# Side-chain changes in a minibinder against UPF0237 protein CLPA_c33330

Our target was UPF0237 protein CLPA_c33330, from Bacillota.

The target sequence, possibly a single domain of the protein: MKSFITVIGEDKIGIIQGITSILAENKINIMDINQTLLQNYFTMIMFVDLSKMEIDAKRLKEKLDEEAEKLGVTIKLQREEIFRSMHEV

The starting design, an 89-residue minibinder: SNAIKRFYKNQFFALLDALEEELEKRGDKESIKIAREVREVLIKNDDPEELLAYVEKVLNEVDKGLPVLGAALQKIIPLIKKMIAALNQ

Co-folded model of the target and the binder:
């Protein structure tokens, strides 16, 4: 089960550390990271594998939402399969 | 191949989803309008070289004036370039 974690907002110390700590604690493998910093605005997209995680997706979303509020950024968790139907044209 | 295009387009749409959520929090209606226009072009256009030229044009027009939108477009550009490279293999 593969997903995207997308982060956007004002840059501050600890954004990457806060998110990767949650992922590591829950046995979530990071397959790819792409991040950009422009004029104090942080943007990152992670491609992750949830197949071995110890919690369910709802609980993971709750943890990421709590971290997003703490950091003052937007974090979205979206399963890759949700986008498959967008390509059936 | 269609699988490569789907993988990168999924990342574009995931980024745009997070961008619109962040822009809504900020009340940046101008950036939301442009982000939605970019989404429509990404939906309709399957040529990565044309997508690159379009996104670069939009970024040049909105540069320093819309910094959150600009940061997101700056992230999309290297992803399009990675898609082009992957399609040429």

Every structure and effect described here came from a computed prediction of how the two chains meet, and none was measured.

## Helix 1 against the target's strands and helix

If the binder took on the mutation of alanine 14 to tyrosine, its engagement with the target was predicted to be impaired. The alanine, in helix 1, had rested against Phe4 on a target strand, and with tyrosine the binder could no longer be placed reliably. A large ring may simply not have fitted where a methyl group had.

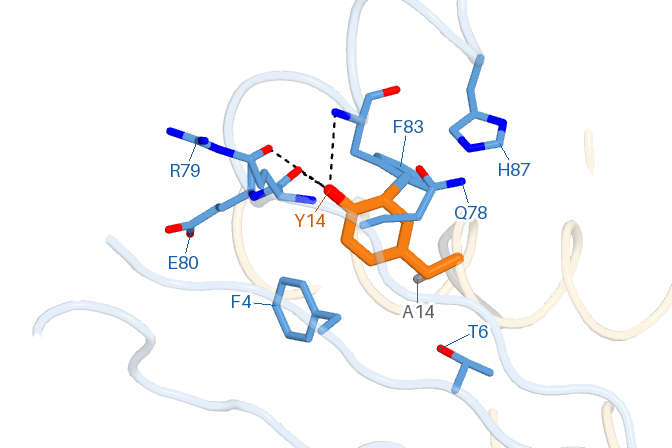
Alanine 14 to tyrosine, with the old side chain in gray, the new one in orange, and target residues including Phe4, Gln78 and Phe83 in blue. Only one of the repeated predictions is pictured each time, with dashes for its possible hydrogen bonds; the text goes by what most predictions agree on, which may be fewer bonds.

After mutating alanine 14 to histidine, the modelled interface was plausibly far less stable than the starting one. Again no dependable arrangement emerged, so we cannot say what became of the contact with target Phe4. Both rings pointed to limited room, although size alone did not explain why the smaller one fared worse.

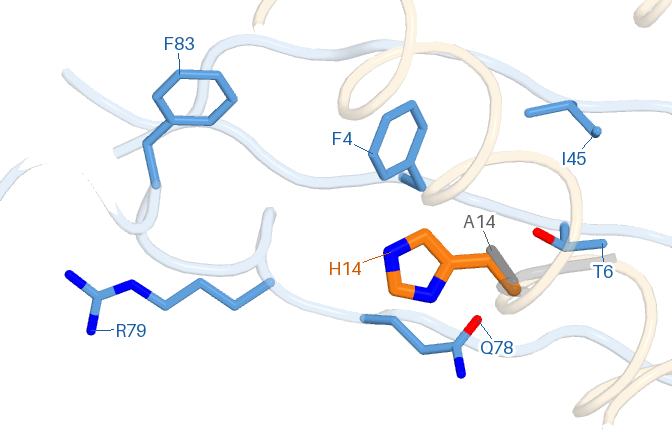
Alanine 14 to histidine, shown with target Phe4, Thr6, Ile45 and Phe83.

As long as it carried glutamate 22 to glutamine, the binder was expected to underperform the starting design. Further along helix 1, the glutamate had lain against target Ile8 and hydrogen-bonded to target Thr74. Glutamine left the binder's placement uncertain. Since the two are almost the same size, the charge or the extra accepting oxygen may have mattered.

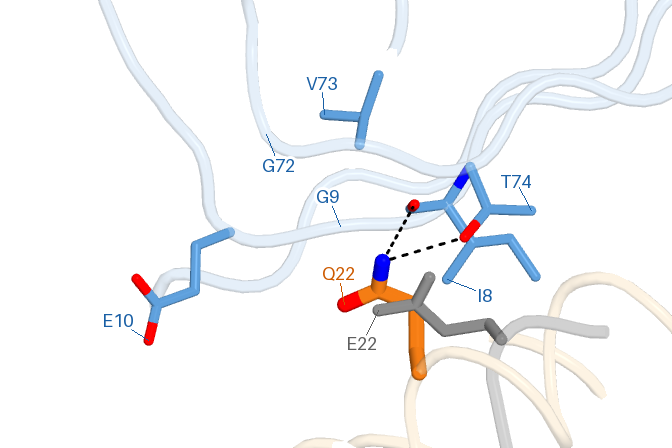
Glutamate 22 to glutamine, near target Ile8, Glu10 and Thr74.

Following the mutation of phenylalanine 13 to tyrosine, predicted binding was essentially unaltered. In helix 1, the phenylalanine had touched target Phe83 and Met86, whereas the tyrosine touched Phe83 and His87. The aromatic contact survived, and the added hydroxyl apparently offered little. The starting sequence remained the best design so far.

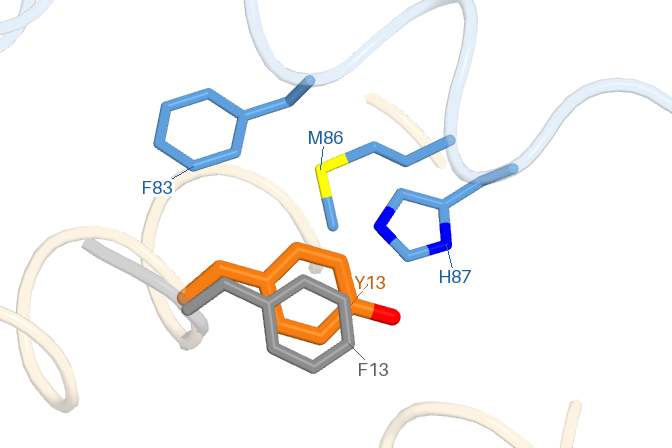
Phenylalanine 13 to tyrosine, beside target Phe83, Met86 and His87.

When the mutation was asparagine 10 to methionine, predicted binding went up. The asparagine, also in helix 1, had set a polar amide against target Phe4 and Phe83. Methionine kept both partners and reached target Glu80, and its flexible, nonpolar chain probably suited those aromatic rings better.

Elsewhere, binder Gln11 and Lys75 gained hydrogen bonds to target Asn34, while binder Leu15 lost touch with target Thr6. This variant became the best design so far, and Met10 was carried forward.

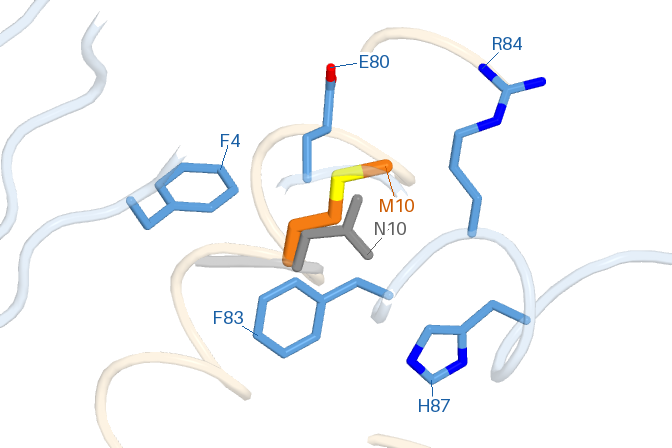
Asparagine 10 to methionine, among target Phe4, Glu80, Phe83 and Arg84.

## Helix 4 and the loop before it

With alanine 71 to valine, the binder was expected to bind more tightly than the Met10 design. Here we are on helix 4, where the alanine in that design had touched only target Tyr41. Valine met target Ile8, Leu38, Tyr41 and Thr43, which suggested that its short, branched side chain filled a largely nonpolar hollow on the strands.

Binder Leu15 also picked up target Thr6 and Thr43, and binder Val68 reached target Ile8, although the recently gained hydrogen bonds to target Asn34 disappeared. Val71 joined Met10 in the best design so far.

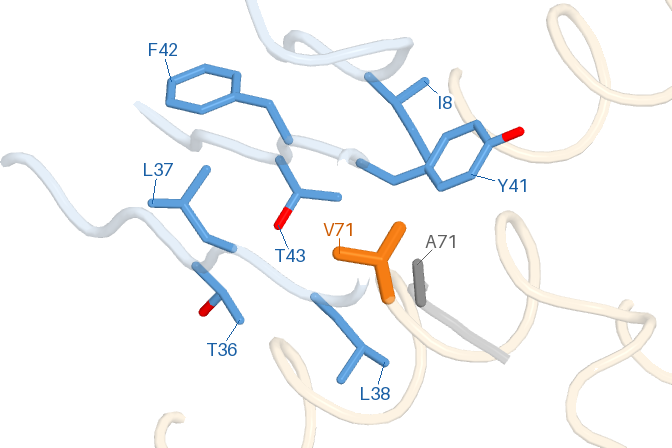
Alanine 71 to valine, shown with target Ile8, Leu38, Tyr41 and Thr43.

If that design took on lysine 64 to glutamine, its predicted engagement with the target was preserved. The lysine, in a binder loop, had only grazed Gln39 in a target loop, and glutamine settled more fully against it. A closer meeting of two flexible polar side chains seemed to be worth little, and the mutation was not kept.

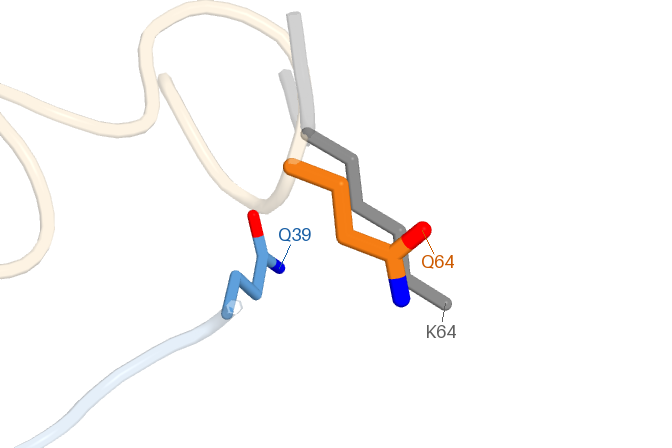
Lysine 64 to glutamine, next to target Gln39.

After mutating valine 71 to tyrosine, the computed interface was plausibly less stable. Tyrosine kept target Leu38 and Tyr41 and reached the loop at Gln39, but it gave up Ile8 and Thr43. Contacts shifted on helix 1 too, where binder Leu15 traded target Thr6 and Thr43 for Ile8. The ring was probably too large for the space that valine occupied, and valine stayed.

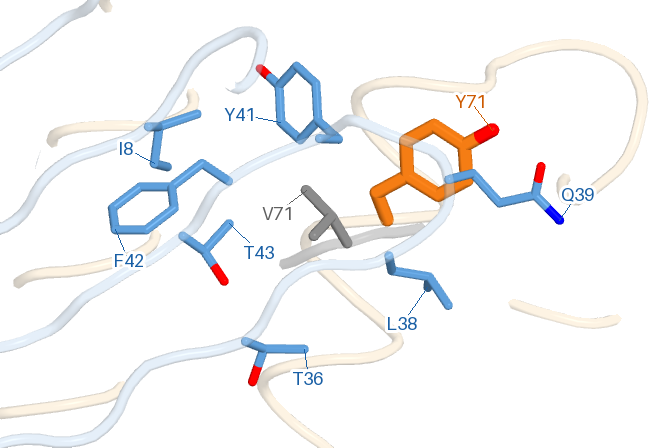
Valine 71 to tyrosine, among target Ile8, Leu38, Gln39, Tyr41 and Thr43.

## The middle and tip of helix 1

As long as glutamine 11 to isoleucine was included, the binder was predicted to fall far short of the best design so far. Yet both side chains lay against target Phe4 and Ile45, so the local contacts did not explain the drop. Nearby, target Asn34 lost its hydrogen bond with binder Lys82 and bonded to binder Lys75 instead. Isoleucine branches close to the backbone and may have fitted awkwardly, but that is only a guess.

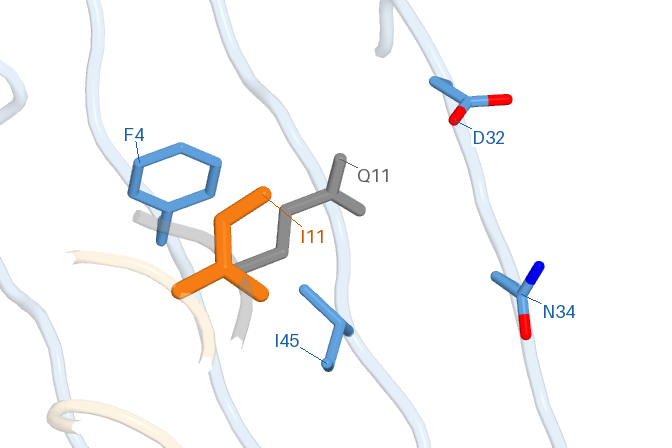
Glutamine 11 to isoleucine, with target Phe4, Asp32, Asn34 and Ile45.

Following the mutation of alanine 18 to phenylalanine, predicted binding was sharply reduced. The alanine had been tucked against Thr6 and Lys76 on the target's strands, and the variant gave no trustworthy model of the complex. As at binder position 14, one helical turn away, the likely reading was that the helix ran too close to the target to admit a ring.

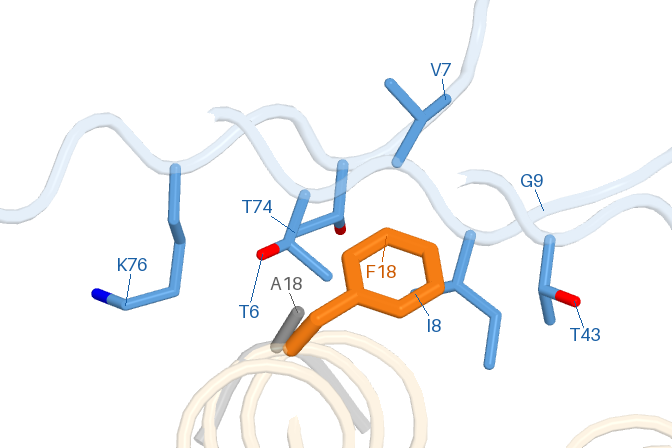
Alanine 18 to phenylalanine, laid onto the earlier design's pose, with target Thr6, Ile8, Thr74 and Lys76.

When the change was aspartate 17 to glutamine, computed binding went down a long way. The aspartate had leaned on target Lys76 and hydrogen-bonded to target Gln78. Glutamine retained the bond but lost the lysine, and binder Ala14, Leu15 and Val68 also shed contacts. A negative charge beside that positive lysine may have been what counted, so that keeping the hydrogen bond was not enough.

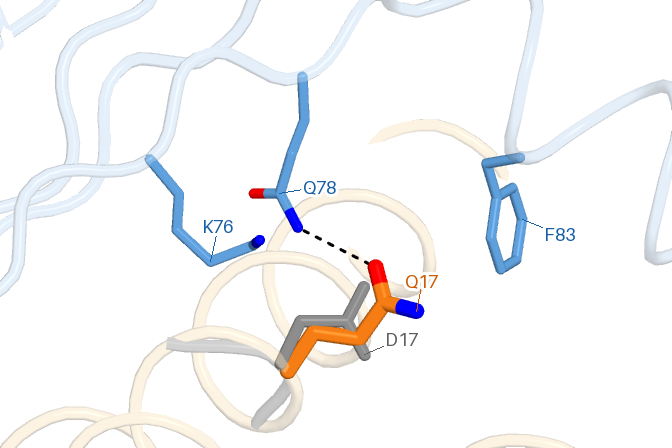
Aspartate 17 to glutamine, beside target Lys76, Gln78 and Phe83.

With asparagine 2 to valine, the binder was expected to bind about as tightly as before. At this tip of helix 1, neither residue made lasting contact with the target, so the added nonpolar surface presumably had nothing to cover. The best design so far still carried just Met10 and Val71 as changes.

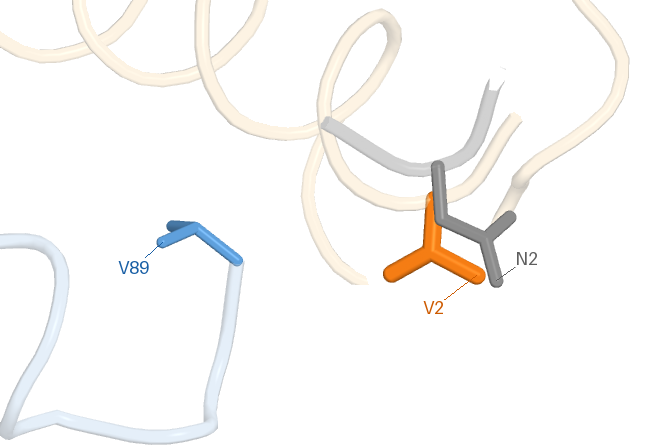
Asparagine 2 to valine, shown with target Val89.

## Helix 4 across the target's strands

If the binder took on lysine 75 to leucine, its engagement with the target was predicted to be greatly enhanced. From helix 4, the lysine had run along target Asn34, Gln35 and Thr36, hydrogen-bonding to Thr36 and to the backbone of Gln35. Leucine gave up those bonds, stayed against the same residues, and added target Thr43 and Met44. Binder Val71 also gained target Leu37 and Phe42, and binder Lys64 closed on target Gln39.

Why might that trade have paid? Stripping water from a charged group is costly, and the lysine had no salt bridge to the target in compensation. Leucine could probably cover the same surface without that cost. Leu75 was carried forward with Met10 and Val71.

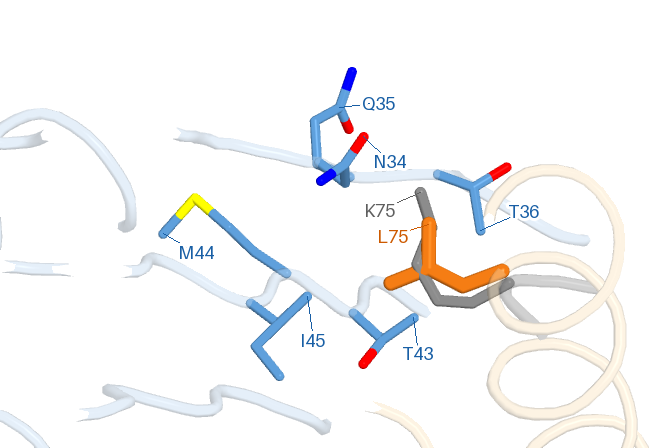
Lysine 75 to leucine, among target Asn34, Gln35, Thr36, Thr43 and Met44.

After mutating valine 71 to tryptophan, the modelled interface was plausibly much less stable than in the Leu75 design. Valine had by now nestled among target Ile8, Thr36 to Leu38, and Tyr41 to Thr43. Tryptophan touched only Ile8, Gly9 and Tyr41, while binder Leu19 and Val68 both lost hold of target Ile8. Like tyrosine, it appeared too bulky for this hollow, and it was not retained.

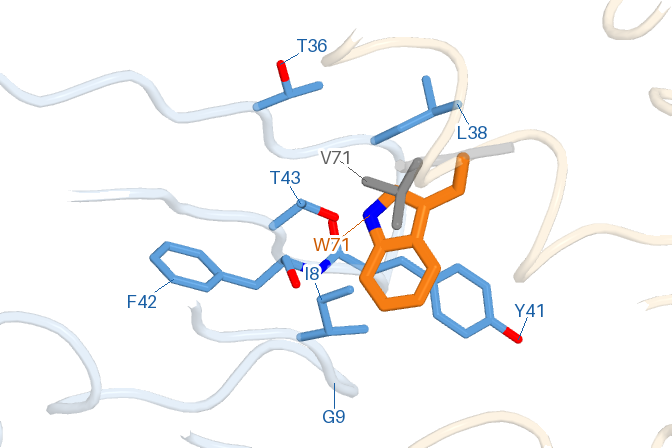
Valine 71 to tryptophan, with target Ile8, Gly9, Leu38, Tyr41 and Thr43.

As long as it carried glutamine 74 to leucine, the binder was expected to track the best design so far closely. Both side chains reached from helix 4 to target Thr36 and Leu38, but only glutamine hydrogen-bonded to Thr36 and to the backbone of target Leu37. Perhaps nonpolar contact made up for the lost bonds, or perhaps they had contributed little. Glutamine stayed.

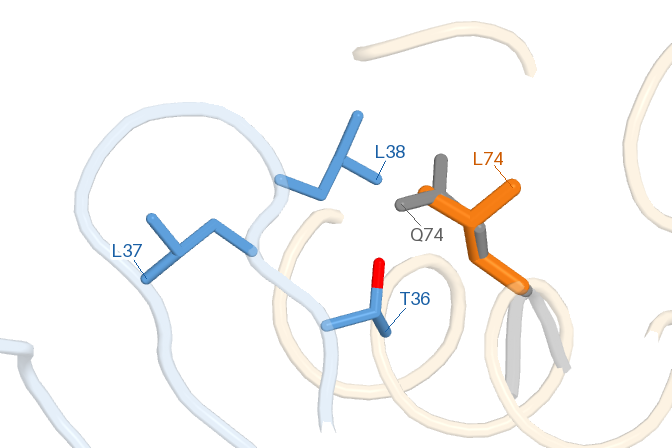
Glutamine 74 to leucine, beside target Thr36, Leu37 and Leu38.

## The amino-terminal half of helix 1

Following the mutation of glutamine 11 to serine, predicted binding was about the same. The shorter serine kept target Phe4 but no longer reached Ile45. Binder Leu15 also lost target Ile45, while binder Lys82 gained a salt bridge to target Asp32, which may have compensated. Set beside isoleucine, this suggested that polarity or an unbranched shape mattered more here than length. The mutation was not kept.

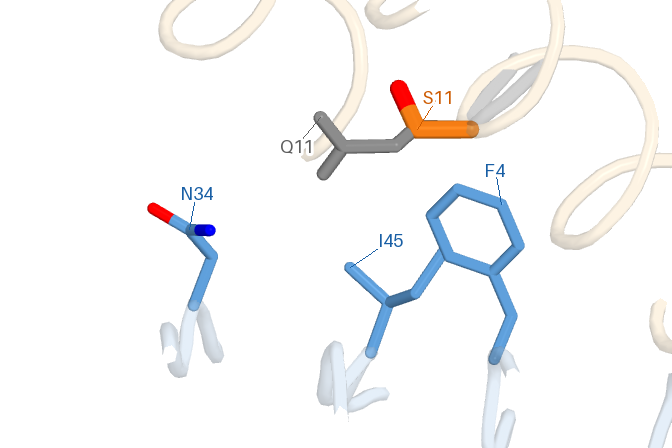
Glutamine 11 to serine, near target Phe4, Asn34 and Ile45.

When the mutation was asparagine 2 to phenylalanine, computed binding more or less stayed put. The asparagine had just brushed Val89 at the end of the target chain, and phenylalanine found no consistent partner. As with valine, this position seemed too peripheral for a nonpolar side chain to help, and asparagine remained.

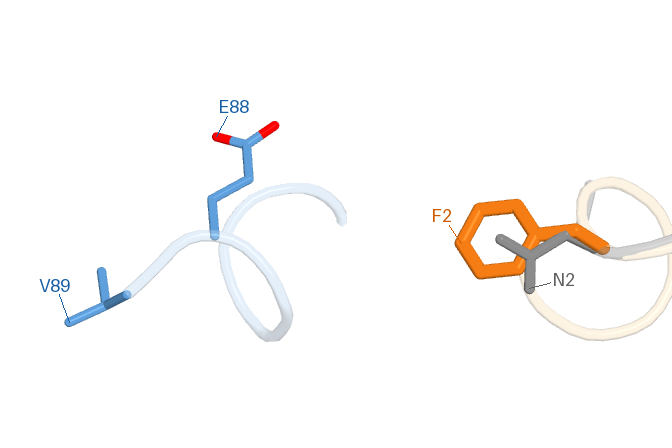
Asparagine 2 to phenylalanine, shown with target Glu88 and Val89.

## The interface as a whole

The best design overall combined asparagine 10 to methionine, alanine 71 to valine and lysine 75 to leucine. Its predicted binding ranked far above that of the starting design, and its interface was modelled with confidence.

Its sequence: SNAIKRFYKMQFFALLDALEEELEKRGDKESIKIAREVREVLIKNDDPEELLAYVEKVLNEVDKGLPVLGVALQLIIPLIKKMIAALNQ

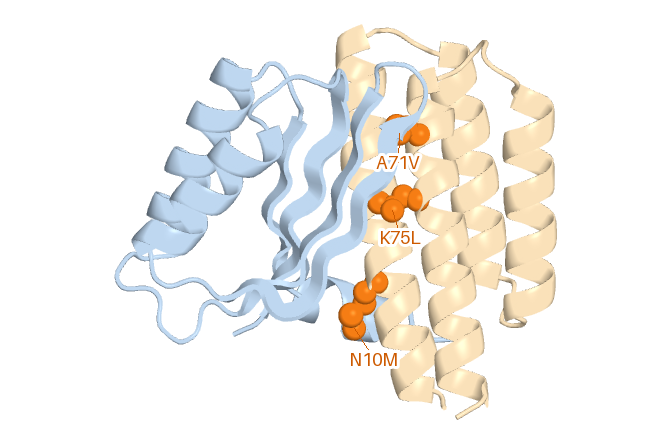
The whole final complex, with the target in pale blue, the binder in pale orange, and the side chains that differ from the start as orange spheres.

So what did this target want from a binder? The predictions favored two helices presenting nonpolar side chains of moderate size. That meant methionine at binder position 10 against target Phe4 and Phe83, a compact valine at 71 among target Ile8, Leu38, Tyr41 and Thr43, and leucine at 75 across the strands bearing target Thr36 and Met44.

Along helix 1, they favored small side chains at 14 and 18, aspartate at 17 beside target Lys76 and Gln78, and glutamate at 22 beside target Thr74. Binder position 11 accepted a polar residue, either glutamine or serine, and the substitutions tried at 2, 13, 64 and 74 made little difference. What the predictions argued against was a ring at 14, 18 or 71, isoleucine at 11, and glutamine in place of the acid at 17 or 22.